# Designing a binder for a mixed greasy and charged surface

The target is an mRNA interferase from the endosymbiont GvMRE of Glomus versiforme, possibly one domain of a longer protein. Enzymes of this family cut messenger RNA. Every structure and every ranking described below is a computer prediction; nothing has been tested at the bench.

Target sequence: MTIVKNNFPKKGEIWLLRNSERIKELKKDYRPVLIISNDERNEYDDSVVVVPTTTDDLENILPVEVFIDNTSETGLDYPSKILCDSPFTWNKEIRFERKLGTADKETMEQVKKAWSLAFIWE

Starting binder sequence: SGEIDAQFEGLLDEVAGMGFLSAEVARLARRLVRLLQEQRRARKAGDKAALRRISRQIKATVNQFFEAAKDLSEDDLNAVLKTILKAVHLERQ

A model of the two together, with the target as the first chain:
Amino acid sequence: MTIVKNNFPKKGEIWLLRNSERIKELKKDYRPVLIISNDERNEYDDSVVVVPTTTDDLENILPVEVFIDNTSETGLDYPSKILCDSPFTWNKEIRFERKLGTADKETMEQVKKAWSLAFIWE
Amino acid sequence: SGEIDAQFEGLLDEVAGMGFLSAEVARLARRLVRLLQEQRRARKAGDKAALRRISRQIKATVNQFFEAAKDLSEDDLNAVLKTILKAVHLERQ
């Protein structure tokens, strides 16, 4: 088997996730997610860690949530918010439908702040 | 205002009791708690225009808070973040 080092989901990428019975609260067949795990894991592990997006309640954005717009760079169909307090693990081979785009540096800095609040270390 | 509003006041008191905070960090933390209380009220009232405005204010205040708090020790930062996280929980009520 030939290993292709660039053919894996990378931190900061937005992927269309095939929703399964594992995350029943999502309700939809497909859900955009943001990859938050480190590329050292993303390349070599069977799974990655993601946070989901939603198009619901965009007027109400909590400090543990981050707005992300639908642009050619994000590949999102609609304006969304990232639910940074709801991380989960997904298997790369079974769950990912396709890459949509990439969150920009500013969005990732907001995600870092939301994550730090949601999961206070100590 | 009710039981929830009393709990928000208690969180403001928690921040006031944190003598290790600079005046700027304490001010920004209290502002976040108050904005979350206002966001909850706007959400319960169905006031979407207010919700959008308050959400922008929260984002700006979070950015200012983390900048102002950059020199806090890890323990001191975590203490004030725990109070803010409680306010997030109250907003969700």

The site poses a mixed chemical problem. Target residues I61, L62, P63, L117 and I120 offer greasy surface, which favors nonpolar side chains. Around them lie acidic E59, E65, D85, E106 and E122, basic K113 and polar N60 and Q110, which lose water when covered and need a partner in return. The loops also expose backbone groups that can accept or donate hydrogen bonds.

The binder is a 93-residue helical protein that meets this surface with helices 2, 3 and 4. Each candidate below is compared with the reference, the best design so far, which at first is the starting design.

## 1. F66→L

Position 66 of the binder lies on helix 3 and holds an aromatic side chain. What happens if a smaller, aliphatic leucine takes its place?

The F66→L candidate ranks far lower, so the reference stays. In the reference, F66 lies against target K113. With leucine, the model finds no dependable placement for the binder, so there are no new contacts to read. A likely reason is that leucine lacks the broad aromatic face that can cover a lysine's long chain.

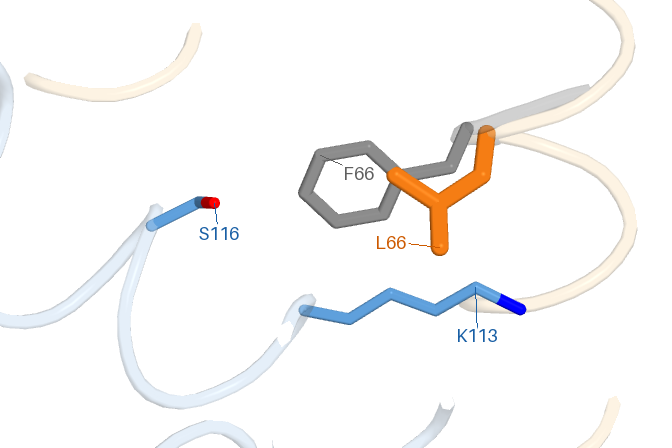
F66→L laid onto the earlier design's pose near target residues K113 and S116, with the old side chain gray, the new one orange and the target's residues blue. Throughout, dashed lines are the polar contacts of just the one model drawn; the discussion ignores those that don't recur across predictions.

## 2. L28→H

Position 28 is on helix 2 of the binder. Does exchanging its greasy leucine for a polar, aromatic histidine matter?

Predicted binding is essentially unchanged by L28→H, and the reference is kept. Neither the leucine nor the histidine makes a steady contact with the target. That fits the flat result, since a side chain away from the interface has little direct say in it.

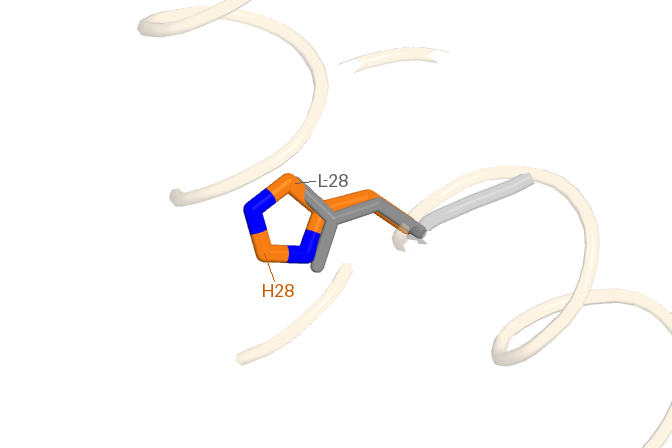
Close-up of L28→H, with no target residue close enough to be drawn.

## 3. F66→V

Back at position 66, the substitution is now valine, smaller still than leucine and branched. How does it compare with the phenylalanine of the reference?

F66→V is far inferior by the score, and the reference does not change. Once more the contact between F66 and target K113 gives way to a model with no trustworthy binding pose. Leucine and valine share two features, smaller size and no aromatic ring, so either loss could be responsible.

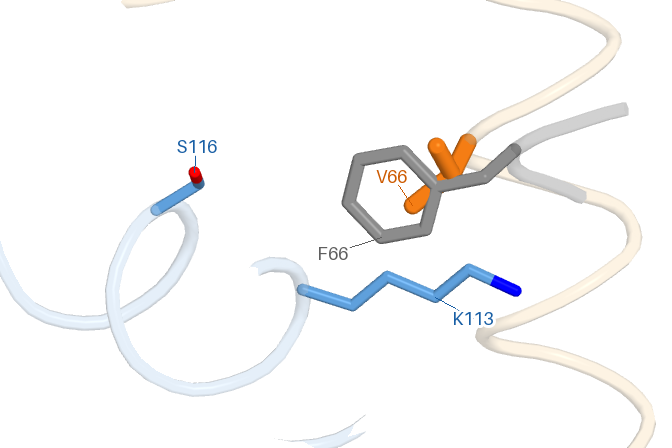
Close-up of F66→V near target residues K113 and S116.

## 4. I58→F

I58 sits on helix 3 of the binder. Would a larger, aromatic phenylalanine serve better there?

This candidate ranks far lower than the reference, which remains in place. The original isoleucine rests against target P63, whereas the phenylalanine variant yields no reliable pose. Both side chains are greasy, so polarity is not the issue; the added bulk may be more than this spot can take.

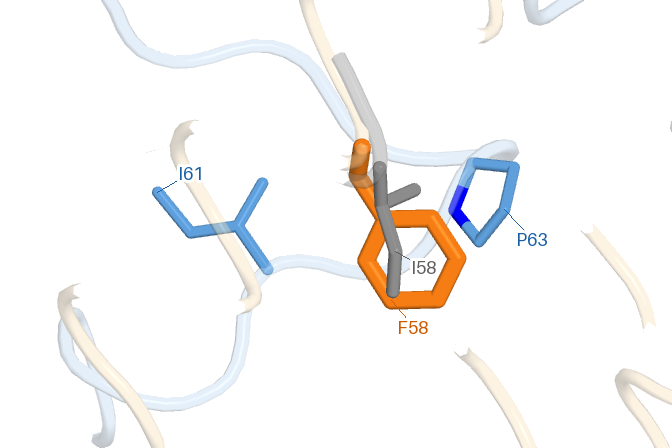
Close-up of I58→F near target residues I61 and P63.

## 5. I58→A

What if position 58 goes the other way, to the small side chain of alanine?

Predicted binding is reduced with I58→A, and the reference holds. The contact with target P63 disappears, and alanine makes no steady one of its own. Elsewhere, binder R92 picks up a salt bridge with target E65, yet the candidate still loses overall. Alanine is probably too short to cover the proline.

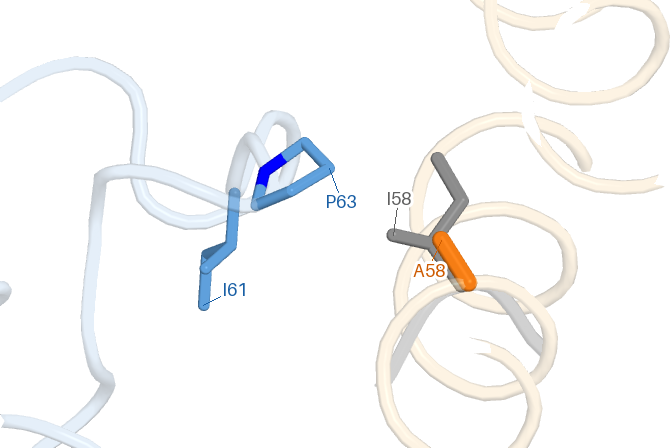
Close-up of I58→A near target residues I61 and P63.

## 6. K59→L

K59, also on helix 3, carries a positive charge. Can a neutral, greasy leucine replace it?

By the score, K59→L is inferior, so the reference is retained. The lysine only grazes target E106 and Q110; the leucine keeps a slight touch on Q110 and loses the one on E106. Binder V62 also loses its contact with target K113. Giving up a positive charge near an acidic residue is a plausible cost, though the V62 change may contribute.

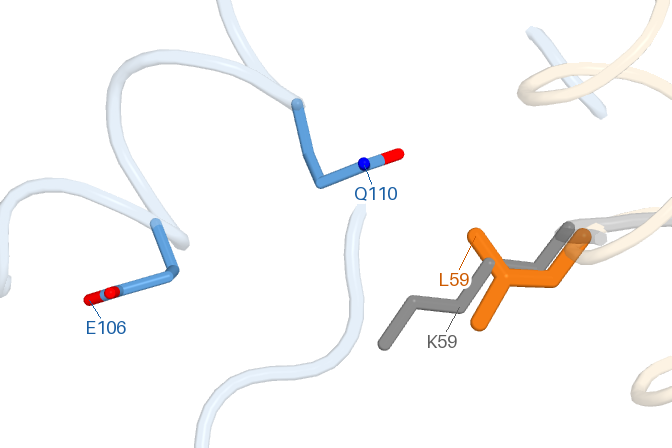
Close-up of K59→L near target residues E106 and Q110.

## 7. E74→L

E74 is an acidic residue on helix 4. How does the design respond when it becomes a greasy leucine?

The leucine candidate ranks lower, leaving the reference as it was. E74 has only a faint contact with target W121, and L74 has no steady contact at all. Two contacts appear elsewhere: binder K59 forms a salt bridge with target E106, and F66 reaches S116. The listed contacts therefore do not explain the drop.

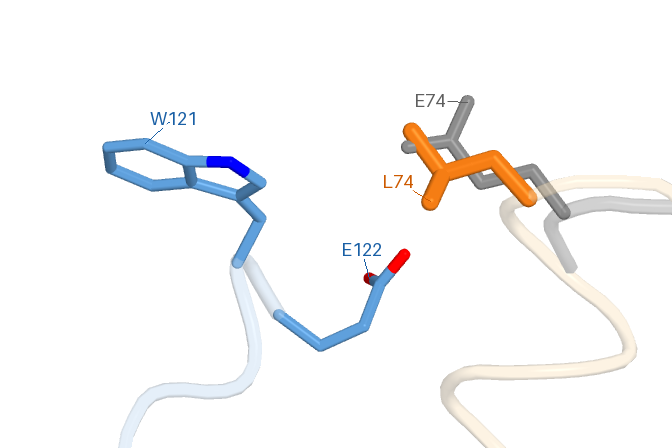
Close-up of E74→L near target residues W121 and E122.

## 8. V88→L

V88 lies on helix 4. Is there an advantage in the slightly larger leucine, which is just as greasy?

V88→L is far inferior by the score, and the reference carries on. Valine rests against target P63; with leucine, the model cannot place the binder with any confidence. Since both side chains are nonpolar, the difference in size or shape is the likelier cause, perhaps because the space here is tight.

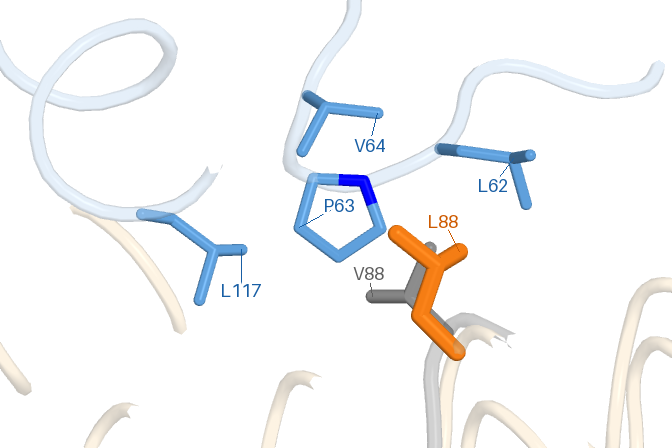
Close-up of V88→L near target residues L62, P63, V64 and L117.

## 9. E74→H

Position 74 returns, this time with histidine, which is polar and aromatic. Does it do better than the glutamate?

Predicted binding is reduced, so E74→H is not kept. The new side chain does gain something visible, a hydrogen bond to the backbone of target W121, where glutamate had only a faint contact. The contacts leave the loss unexplained, and one added hydrogen bond is evidently no guarantee of a better rank.

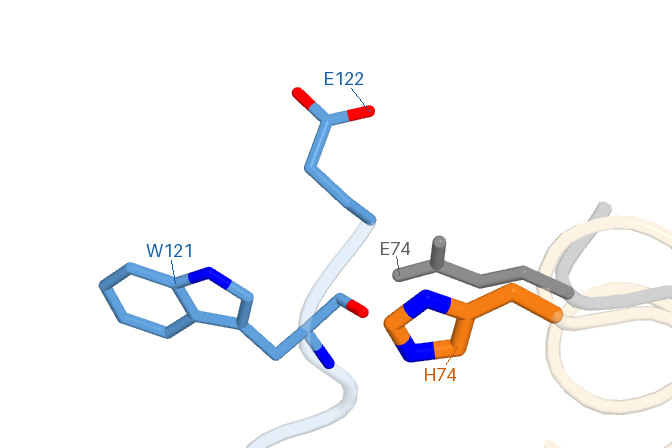
Close-up of E74→H near target residues W121 and E122.

## 10. H89→Q

H89 is near the end of helix 4. What follows from replacing its ring with the flexible amide of glutamine?

H89→Q ranks higher and becomes the new reference. Neither side chain has a steady contact with the target, so any effect must be indirect. The one listed gain is elsewhere, where binder F66 now also rests against target S116. How position 89 would bring that about is not clear from the contacts.

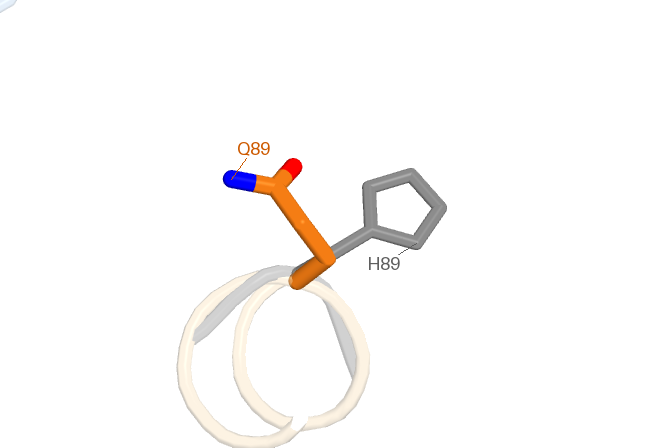
Close-up of H89→Q, with no target residue close enough to be drawn.

## 11. E91→I

From here on, candidates carry Q89. E91, on helix 4, is acidic; what does a greasy isoleucine do in its place?

E91→I is inferior by the score, and the Q89 design remains the reference. Both glutamate and isoleucine rest against target L62, so the direct contact survives. What disappears is the neighboring contact between binder R92 and the same leucine. That loss may account for the lower rank, even though isoleucine itself suits a greasy neighbor.

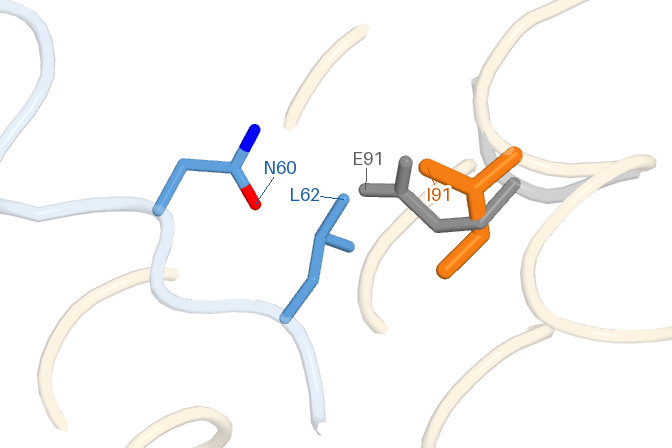
Close-up of E91→I near target residues N60 and L62.

## 12. L85→F

L85 is a greasy residue on helix 4. Can the larger, aromatic phenylalanine stand in for it?

Predicted binding is about the same, and the reference is not replaced. Leucine lies against target L117 and I120. Phenylalanine keeps L117, gives up I120 and adds V64 and A118, while binder L51 gains a contact with target N60. One greasy set of contacts seems to be traded for another of similar worth.

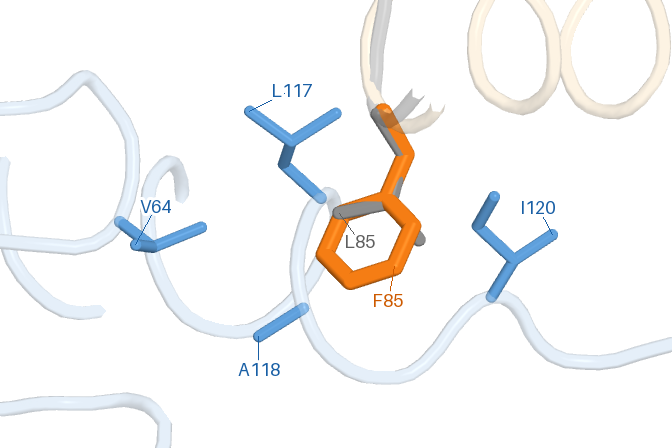
Close-up of L85→F near target residues V64, L117, A118 and I120.

## 13. Q39→I

Q39, on helix 2, has a polar amide side chain. What is the effect of a purely greasy isoleucine?

This candidate ranks lower, and the reference stands. Glutamine hydrogen-bonds to target N60, rests against it, and also hydrogen-bonds to the backbone of I61. Isoleucine merely brushes N60 and L62. It cannot form side-chain hydrogen bonds, which probably leaves polar groups on the target without their partner.

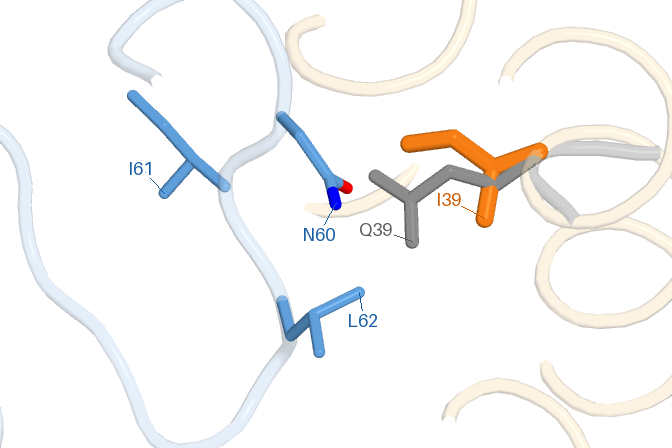
Close-up of Q39→I near target residues N60, I61 and L62.

## 14. L85→W

At position 85, the next substitution is tryptophan, the bulkiest of the natural side chains. How does it compare with leucine?

L85→W ranks far lower, so leucine stays in the reference. The tryptophan touches target L117 and A118 but not I120, and L51 again gains N60. Phenylalanine also gave up I120 without a clear penalty, so that loss alone is a poor explanation. Tryptophan's extra bulk is the more likely problem.

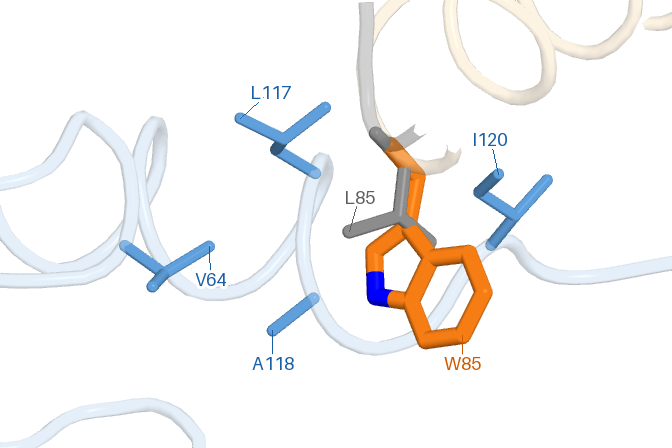
Close-up of L85→W near target residues V64, L117, A118 and I120.

## 15. E74→F

Position 74 comes up once more, with phenylalanine. Does a large aromatic side chain succeed the glutamate well?

By the score, E74→F is inferior, and the reference is unchanged. Phenylalanine rests firmly against target W121, a fuller contact than glutamate's slight one. The contact improves while the rank falls, so the interface does not explain the result. Leucine, histidine and phenylalanine all remove the negative charge, but whether that is the cause remains open.

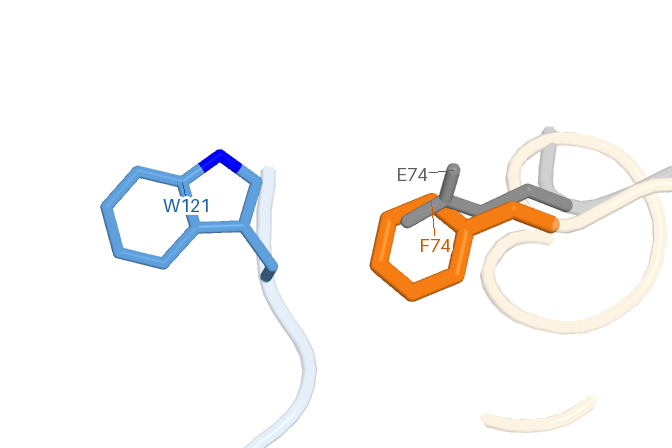
Close-up of E74→F near target residue W121.

## 16. N63→Q

N63 lies on helix 3. Glutamine has the same amide group on a longer chain; is it an equal substitute?

N63→Q ranks lower than the reference, which is kept. Asparagine hydrogen-bonds to target Q110 and K113, while glutamine only skims E106 and K113. Binder K59 also loses its contact with Q110. With the chemistry of the group preserved, the extra length is the probable reason that the hydrogen bonds are missing.

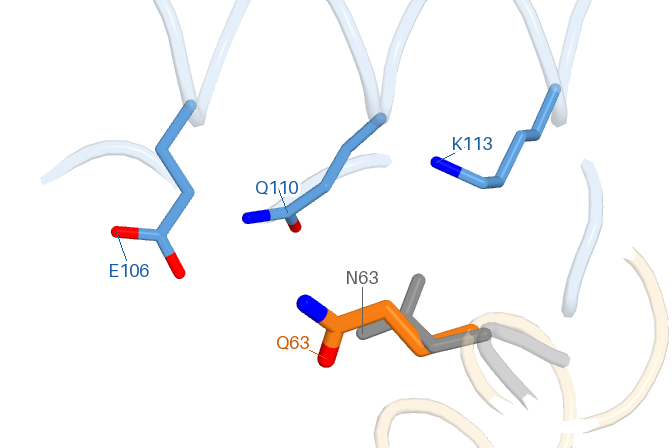
Close-up of N63→Q near target residues E106, Q110 and K113.

## 17. K82→N

K82 is a long, positively charged residue on helix 4. What changes with asparagine, which is shorter and neutral?

Predicted binding is reduced, and K82 remains in the reference. The lysine rests against target I120 and E122 and forms a salt bridge with E122. Asparagine has only a weak touch on I120. L51 gains a contact with N60, but this does not rescue the candidate. Losing both charge and reach is a reasonable explanation.

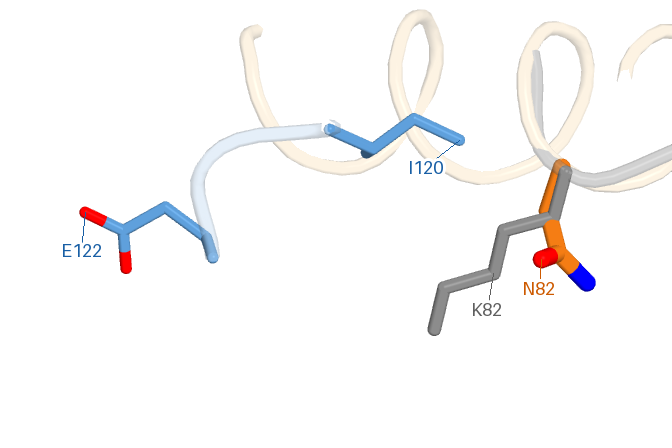
Close-up of K82→N near target residues I120 and E122.

## 18. L51→N

L51 sits on helix 3. Can a polar asparagine replace this greasy side chain?

The L51→N candidate ranks level with the reference, which therefore stays. Both side chains rest against target E59. Elsewhere, binder R92 gains a salt bridge with target E65, while Q39 loses its hydrogen bond to the backbone of I61. These changes may offset each other, and this position appears to tolerate either type of side chain.

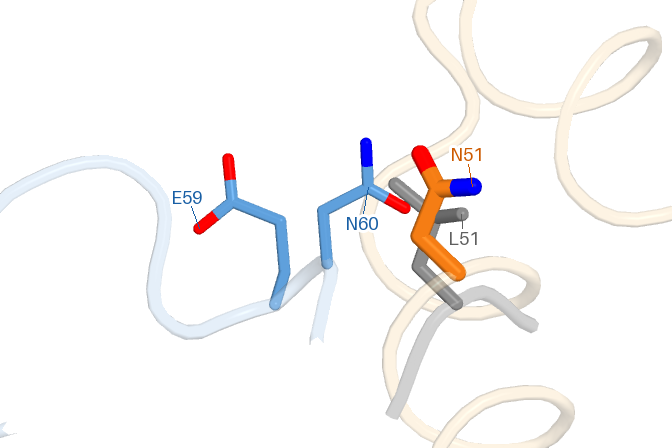
Close-up of L51→N near target residues E59 and N60.

## 19. E91→Q

Position 91 is revisited with glutamine, which is close to glutamate in size but has no charge. Is that difference enough to matter?

E91→Q is superior by the score and becomes the reference. Glutamine keeps the contact with target L62 and adds a hydrogen bond to N60. Binder R52 also gains a salt bridge with target E59. A neutral amide suits a polar neighbor such as N60, though the R52 change may share in the gain.

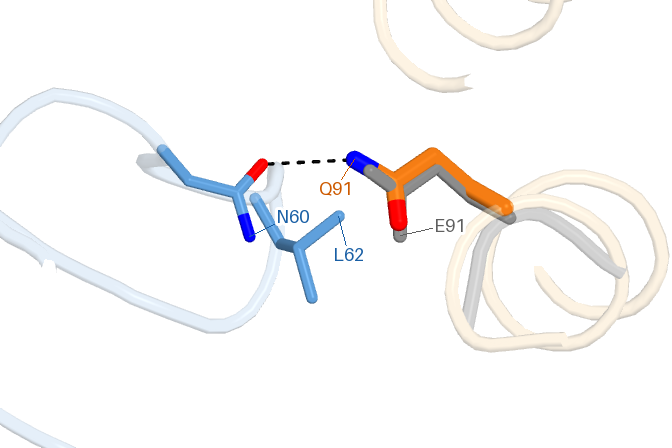
Close-up of E91→Q near target residues N60 and L62.

## The best design overall

The best design carries H89→Q/E91→Q and is predicted to rank far higher than the starting design, with a confident modelled interface.

Final binder sequence: SGEIDAQFEGLLDEVAGMGFLSAEVARLARRLVRLLQEQRRARKAGDKAALRRISRQIKATVNQFFEAAKDLSEDDLNAVLKTILKAVQLQRQ

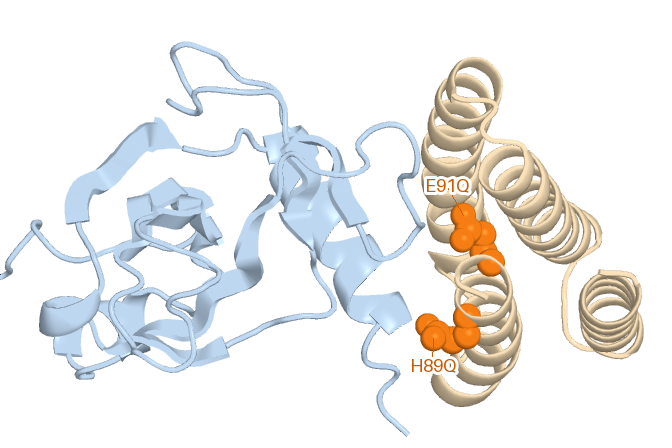
The whole final complex, with the target pale blue, the binder pale orange and the side chains that differ from the start shown as orange spheres.

## What this target wants from a binder

The predictions favor greasy side chains of fitted size against the target's nonpolar surface. I58 and V88 meet P63, and neither larger side chain tried there is accepted; alanine at 58 is too little. L85 covers L117, and phenylalanine does about as well there, but tryptophan is strongly disfavored. At position 66, phenylalanine is favored over leucine and valine, against K113 and S116.

Polar positions call for the right group at the right length. Q39 serves the loop at N60 and I61, and isoleucine is a poor replacement. N63 serves Q110 and K113, and the longer glutamine does worse. At position 91, glutamine is favored over both glutamate and isoleucine, probably because it can meet N60 while still covering L62.

Positive charge is favored opposite the target's acids. K82 pairs with E122, and K59 lies near E106; neutral replacements at both rank lower. In the final model R52 pairs with E59 and R92 with D85, but neither arginine has been varied, so their importance is only inferred.

Some lessons stay uncertain. Glutamate is favored at position 74 over three quite different side chains, for reasons the contacts do not show. Glutamine at 89 helps without touching the target. Positions 28 and 51 tolerate the one change tried at each.

What to avoid, then, is extra bulk where the fit is close, greasy side chains where the target needs hydrogen bonds, and the loss of a lysine beside an acid. A new contact is not enough by itself: position 74 gains them and still ranks lower.